# Substitutions in a minibinder against a rhodanese domain

The binder covered a mixed surface on a rhodanese domain-containing protein from Fischerella. Loops with exposed backbone groups ran between helices and strands, and nonpolar side chains lay alongside polar ones and several arginines. All structures and binding effects described here were predicted by computation, not measured.

Target sequence: MLDSVAHNLKSRLEFGQPGFTIVDVRDRSSYNIGHITGAVPIPLAELASRAKTAFHSKREIFVYGENDDQAAQATQILKEAGFAHVTEIKGGLSAWKSVGGATVEV

Starting binder sequence: MSPEEVLVEQRKVFKEQGFSKEFDKIIDYMDDEEKETEKLKLVEDLRDKMPFTVELPKLFQKFAPIVYSENVTKKDALEILENN

A model of the two together, with the target as the first chain:
């Protein structure tokens, strides 16, 4: 039995855990077509500047992209920008769906 | 839940929690590229202020894509809210 970031995050949402943000760093058109329910869209190019303005530095952030390379890049960008709690959702939207996580799709 | 139902329910919850002004600002900032970062900050600040309950995180999960997605326009959102 696999403990994944997606599985743990889904469980936390089901228990009403507050205080984390899921960031989708794919382009806006990908977000509009389908995304993890509740995720906020900040394309990778705008990530550092928008996150520094919008989030408290201790905000718990979960990030996913089009692929794991993009998500890892986003994670590094956020950590270098001073965010203390950044976790990659490996497998992104696909992994989220596989554990039964809620999505928004057009 | 339809976008209509989510918007109406979220407005009700924001009003019950004392955040009606914040809800109005979030809607006002829809489709406004110059306000996109301020909208994001406002939504995330509210996420930190909401009581720890199951319903609020779930409702925010449904609300955020409406105010960030190009699939619902500000005009559509205002029309829904005025008619409900």
């Amino acid at each position: 039995m696999l403990d994944s970031v997606a599985h743990n995050l889904k469980s936390r949402l089901e228990f009403g855990q507050p205080g984390f943000t899921i960031v989708d760093v794919r382009d806006r058109s990908s977000y509009n077509i389908g995304h993890i329910t509740g995720a906020v869209p900040i394309p990778l190019a705008e990530l550092a500047s928008r996150a520094k303005t919008a989030f408290h530095s201790k905000r718990e952030i979960f990030v996913y992209g089009e692929n794991d390379d993009q998500a890892a890049q986003a994670t590094q960008i956020l950590k270098e920008a001073g965010f203390a709690h950044v976790t990659e959702i490996k497998g992104g939207l696909s992994a989220w769906k596989s554990v039964g996580g809620a999505t928004v799709e057009v | 839940m339809s976008p209509e139902e989510v918007l109406v329910e979220q407005r009700k919850v924001f009003k019950e929690q004392g955040f009606s002004k914040e809800f109005d600002k979030i809607i006002d900032y829809m489709d406004d590229e110059e306000k996109e970062t301020e909208k994001l900050k406002l939504v995330e600040d509210l996420r930190d202020k909401m009581p720890f309950t199951v319903e609020l995180p779930k409702l925010f999960q449904k609300f955020a894509p409406i105010v960030y997605s190009e699939n619902v326009t500000k005009k559509d959102a205002l029309e829904i809210l005025e008619n409900n």

The 84-residue minibinder met this surface with its third and fourth helices and the loops following them. Helix 3 lay against target V40, I42, A54 and F55 and formed salt bridges with target R28 and R59. Helix 4 stretched from target G16 toward Y31 and H35. Each trial made one substitution in the baseline, the best design up to that point.

## Trial 1: P65D

Binder P65, in helix 4, rested against target H35 and V104. Carrying P65D, the binder was predicted to attach more firmly, and this variant became the baseline.

The aspartate hydrogen-bonded to target H35 and the backbone of target G38, while touching target T37 and V104. The gain probably came from engaging polar groups that a proline side chain cannot bond to. Removing a proline from a helix may also have helped.

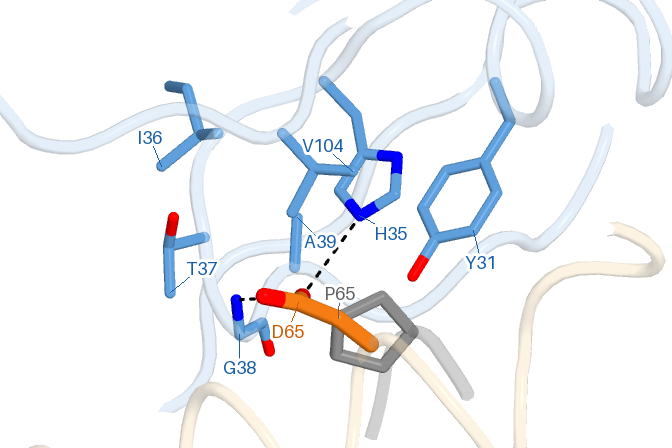
P65D, with the old side chain in gray, the new one in orange and target residues, including H35, T37, G38 and V104, in blue. Here and below, any dashes link polar atoms that lie close in one sampled model; the text follows the consensus of the predictions, so the two can differ.

## Trial 2: E44K

Binder E44, in helix 3, hydrogen-bonded to target T21 and lay against target V40 and F55. E44K yielded a looser binder in the prediction, so glutamate stayed.

The lysine still touched target F55, but lost the other two partners and brought its positive charge close to target R59. Binder T37 and R47 also lost hydrogen bonds to the target. Repulsion and the missing bonds were the likely causes.

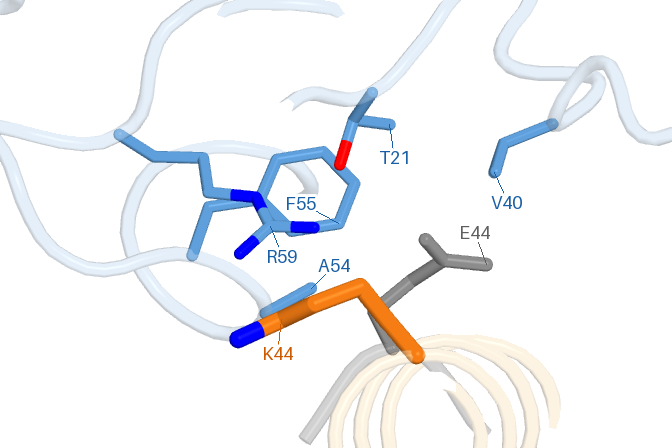
E44K beside target T21, V40, F55 and R59.

## Trial 3: E70Q

Binder E70, in the loop after helix 4, touched target R28 and made backbone and side-chain hydrogen bonds to target N32. Compared with the baseline, E70Q was predicted to preserve affinity, and it was not adopted.

Glutamine, similar in shape but neutral, kept all these contacts. The negative charge therefore seemed dispensable.

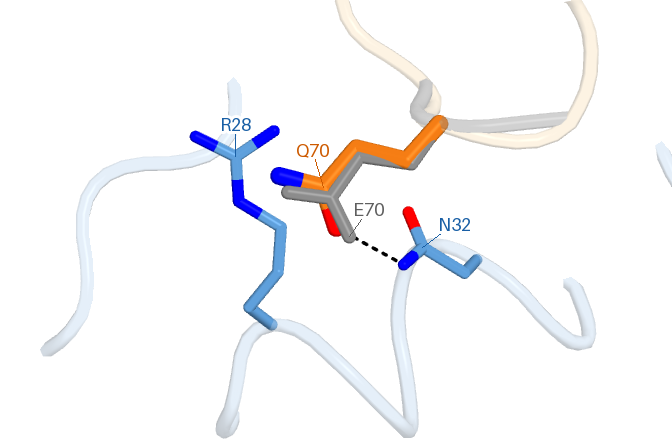
E70Q with target R28 and N32.

## Trial 4: E70G

This substitution removed the side chain of binder E70, the neighbor of target R28 and N32. The computed verdict on E70G was essentially no change in binding, and the baseline stood.

Glycine made no lasting contact with the target, and binder N71 lost its hydrogen bond to the backbone of target N32. These loop contacts apparently contributed little, perhaps because water could satisfy the same polar groups.

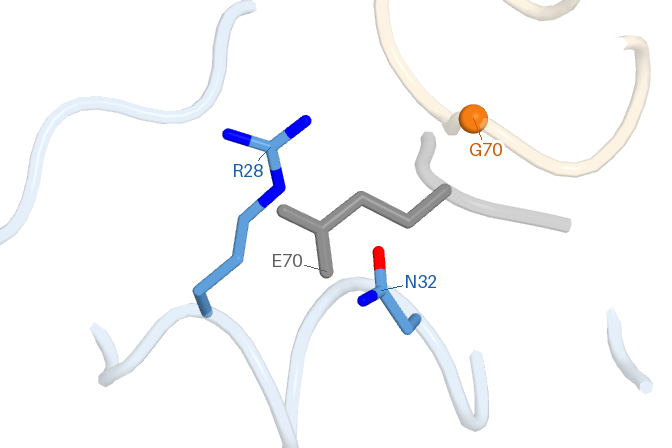
E70G with target R28 and N32.

## Trial 5: D65L

Binder D65 held hydrogen bonds to target H35 and G38. Following D65L, the binder was expected to bind far less tightly, so aspartate was retained.

The variant could not be placed reliably on the target, leaving its contacts unknown. Leucine branches like aspartate, but its side chain cannot form hydrogen bonds, so it may have left the target's polar groups covered and unpaired.

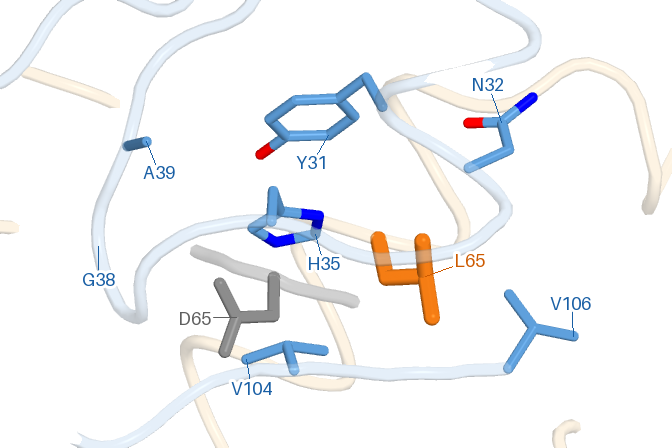
D65L among target Y31, H35, G38 and V104.

## Trial 6: D65Q

A longer, neutral side chain replaced binder D65, the partner of target H35 and G38. Were the binder to take on D65Q, the predicted result would be a loss of binding. The variant was set aside.

Glutamine touched target H35 and V104 but made neither hydrogen bond, and a new salt bridge between binder E70 and target R28 did not compensate. Polarity alone seemed insufficient without aspartate's short reach or charge.

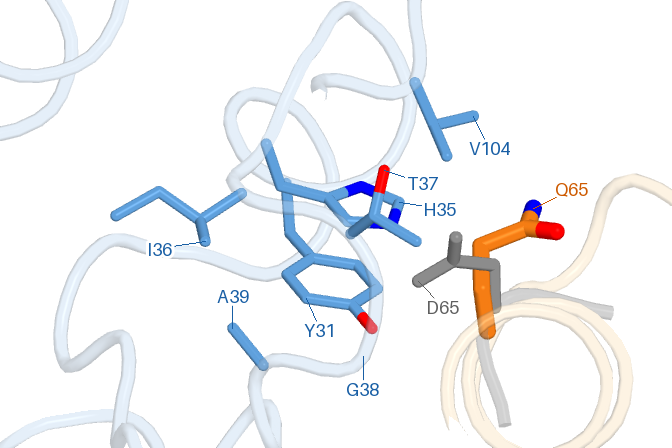
D65Q near target H35, T37, G38 and V104.

## Trial 7: D65Y

Besides its hydrogen bonds, binder D65 fitted against target T37 and V104. Carrying D65Y, the binder was predicted to attach much less firmly, and aspartate again remained.

No dependable bound structure emerged. The large ring was plausibly unable to reproduce the short polar links of aspartate, an interpretation consistent with proline, leucine and glutamine too.

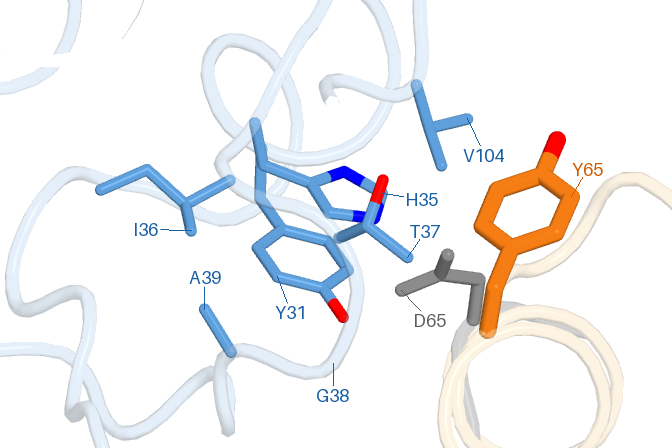
D65Y near target Y31, H35, T37 and V104.

## Trial 8: R47D

Binder R47, in helix 3, hydrogen-bonded to the backbone of target G38 and sat near the like charge of target R59. R47D yielded a far looser binder in the model and was discarded.

The bound arrangement was too uncertain to interpret. An acid might have seemed a good match for target R59, but aspartate has neither the reach of arginine nor its ability to donate a side-chain hydrogen bond. Those properties may have mattered more than the nearby repulsion.

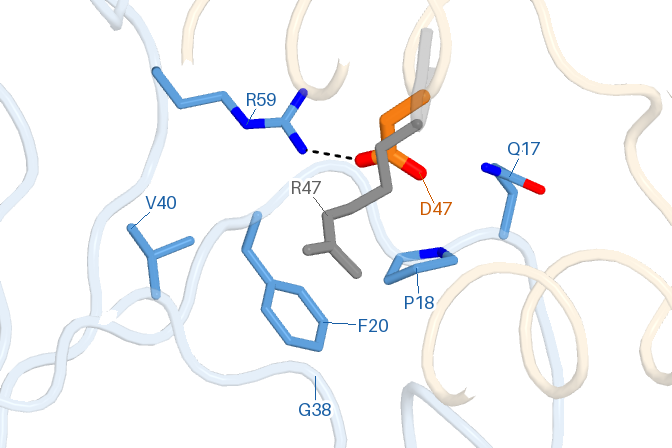
R47D with target P18, G38, V40 and R59.

## Trial 9: Y68S

Binder Y68, in helix 4, lay against target Y31, V40 and P41, and its backbone hydrogen-bonded to target R28. Relative to the baseline, Y68S was predicted to leave affinity about the same. Tyrosine was kept.

Serine retained the backbone bond and still touched target Y31 and P41, though not V40. The aromatic ring apparently contributed less than its size suggested.

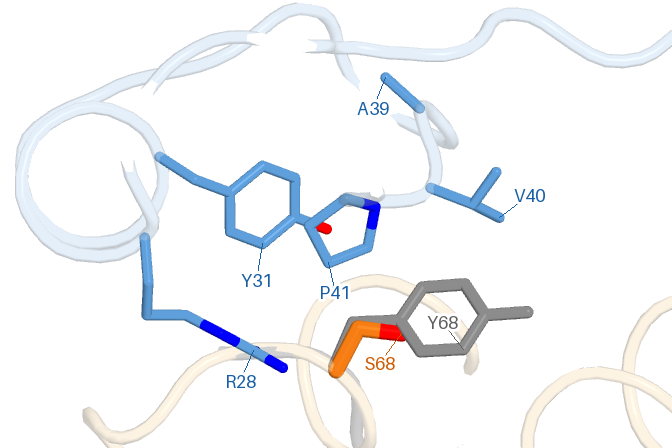
Y68S beside target R28, Y31, V40 and P41.

## Trial 10: N71H

Binder N71, a loop residue, hydrogen-bonded to the backbone of target N32. The prediction for N71H was no appreciable change in binding, and it was not carried forward.

Histidine kept that bond and added contact with target N32 and V106. Elsewhere, binder E70 gained a salt bridge to target R28, while binder P57 lost touch with target G16. Extra contact from this loop brought no evident net benefit.

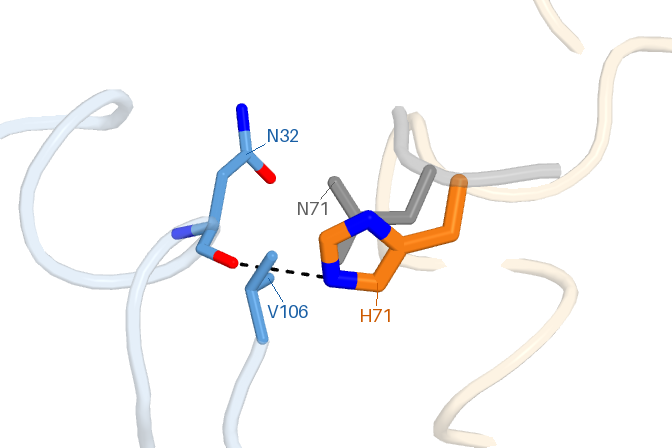
N71H with target N32 and V106.

## Trial 11: F52Y

Binder F52, in the loop between helices 3 and 4, touched target G16 and P18. Following F52Y, the binder was expected to bind about as tightly as the baseline, which remained in place.

Tyrosine kept only the contact with target P18. Either ring could presumably lie against that proline, and the added hydroxyl found no hydrogen-bond partner on the target.

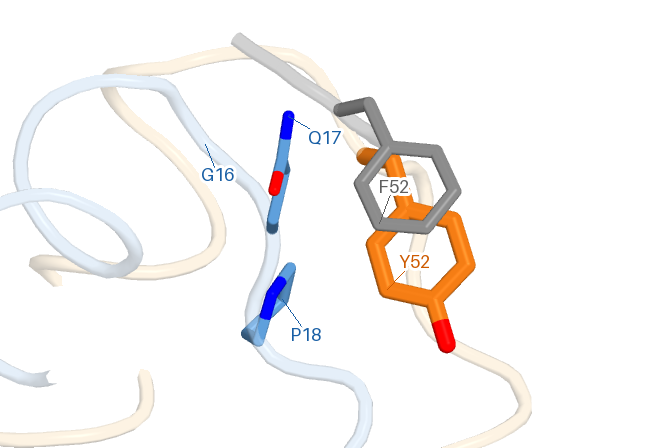
F52Y beside target G16, Q17 and P18.

## Trial 12: P57F

Binder P57, in helix 4, touched only target G16. Were the binder to take on P57F, the computed result would be a large improvement in binding. It joined P65D in the baseline.

Phenylalanine reached target L13 and P18 as well as G16. Broader nonpolar contact was one likely benefit. Another was the return of a backbone NH group, which proline lacks and which could have steadied the helix.

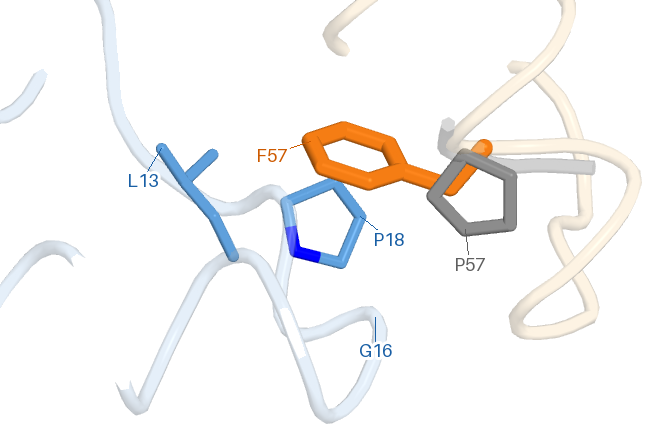
P57F against target L13, G16 and P18.

## Trial 13: Q61N

In the new baseline, binder Q61 in helix 4 rested on target G38. Carrying Q61N, the binder was predicted to attach with about equal firmness, so glutamine stayed.

The shorter amide still reached target G38, and binder L40 gained contact with target A54. The exact length of this side chain appeared unimportant.

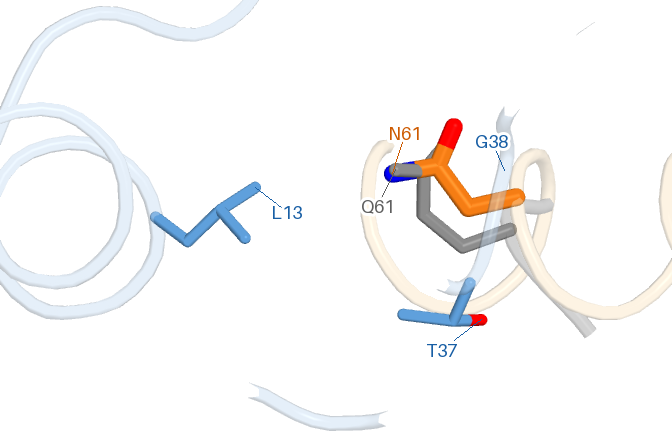
Q61N near target L13, T37 and G38.

## Trial 14: V54K

Binder V54, early in helix 4, only grazed target E14, F15 and G16. V54K yielded a binder modelled as equivalent to the baseline and was not retained.

Lysine remained just as peripheral and formed no salt bridge with target E14. Merely placing an opposite charge nearby seemed to offer little.

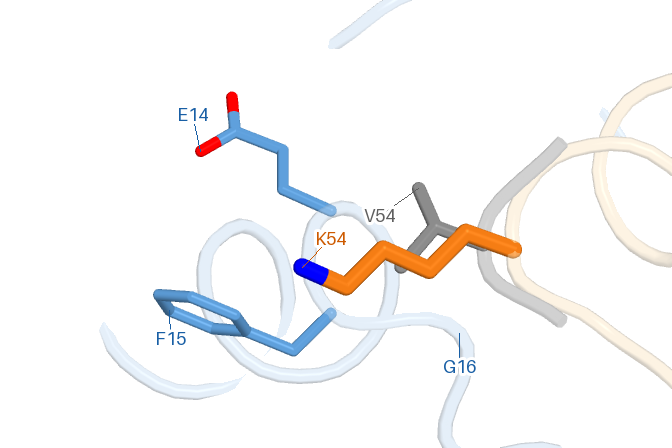
V54K with target E14, F15 and G16.

## Trial 15: S69I

Binder S69, immediately after helix 4, sat against target Y31. Compared with the baseline, S69I was predicted to reduce affinity, and serine was kept.

Isoleucine touched target N32 instead, and binder N71 lost its bond to that residue's backbone. The bulkier, branched side chain may have shifted how the binder sat, since contacts along helix 3 changed too.

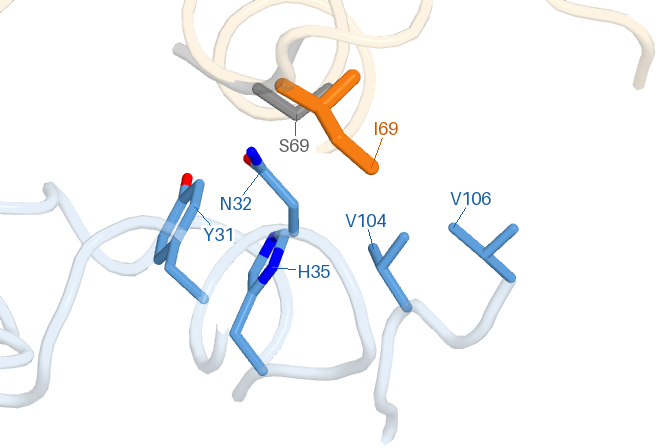
S69I among target Y31, N32, H35 and V104.

## Trial 16: S69Y

An aromatic ring next replaced binder S69 beside target Y31. The computed verdict on S69Y was a large loss of binding, leaving the baseline unchanged.

Tyrosine touched target N32, H35 and V104 and bonded to the backbone of target N32. However, its position no longer contacted target Y31, and binder E70 and N71 each lost a hydrogen bond to target N32. Because E70G had shed those bonds without a predicted penalty, crowding was the more plausible cause. It would also explain why the loss grew from isoleucine to tyrosine.

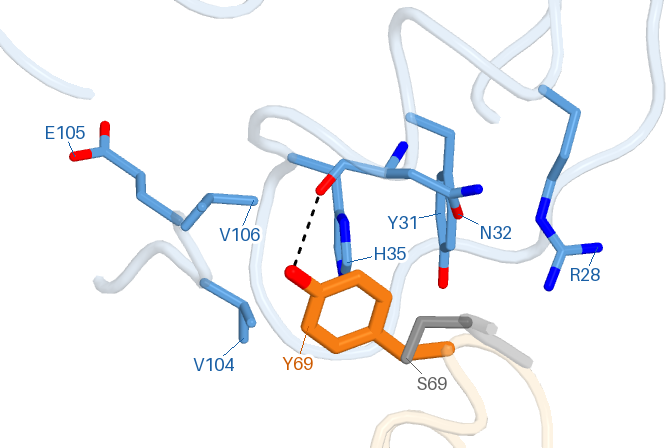
S69Y among target Y31, N32, H35 and V104.

## Trial 17: F57T

Binder F57 covered target L13, G16 and P18. Following F57T, the binder was predicted to bind far more tightly, and threonine entered the baseline.

Threonine kept those contacts and added a hydrogen bond to the backbone of target G16. Binder R47 also gained a bond to the backbone of target P18. A large ring was thus unnecessary. Both replacements for proline probably benefited from wider contact and a more regular helix, while threonine's hydroxyl and smaller size may have allowed a closer fit to the target loop.

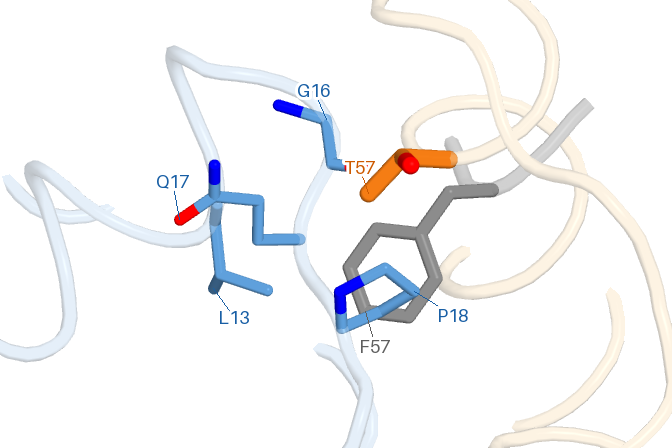
F57T against target L13, G16, Q17 and P18.

## The design with P57T/P65D

The best design overall differed from the start by P57T/P65D. It was predicted to bind far better than the starting design, and its interface was modelled with confidence.

Final binder sequence: MSPEEVLVEQRKVFKEQGFSKEFDKIIDYMDDEEKETEKLKLVEDLRDKMPFTVELTKLFQKFADIVYSENVTKKDALEILENN

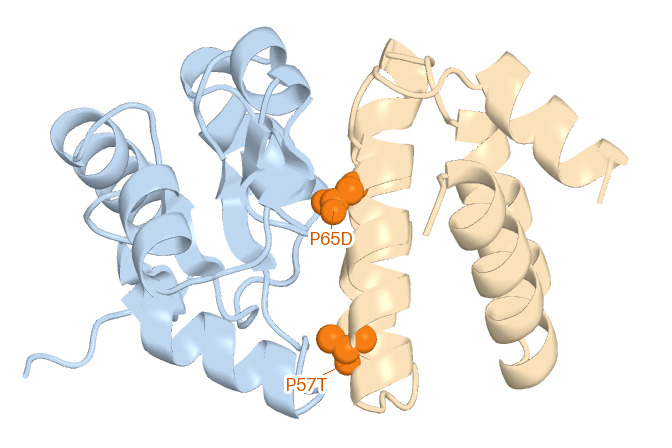
The whole final complex, with the target in pale blue, the binder in pale orange and the side chains of P57T/P65D as orange spheres.

## What this target wants from a binder

The predictions favored compact hydrogen-bonding side chains at two positions in helix 4. At binder position 57, threonine fitted against target L13 and P18 while bonding to the backbone of target G16. At binder position 65, aspartate bonded to target H35, T37 and the backbone of G38 in the final model.

On helix 3, they favored glutamate at binder position 44, bonded to target T21 near R59, and arginine at binder position 47, reaching the target backbone at P18 and G38. Binder L40 supplied nonpolar contact, and binder E33, E36, D45 and D48 paired with the target's arginines, although none of these was varied. Binder position 69 was best left small, whereas positions 52, 54, 61, 68, 70 and 71 tolerated the substitutions tried without improving.

The predictions argued against proline at binder positions 57 and 65, charge reversal at 44 or 47, nonpolar or longer neutral side chains at 65, and bulk at 69. Overall, they favored side chains of the size and chemistry needed to pair with the target's exposed loop backbone.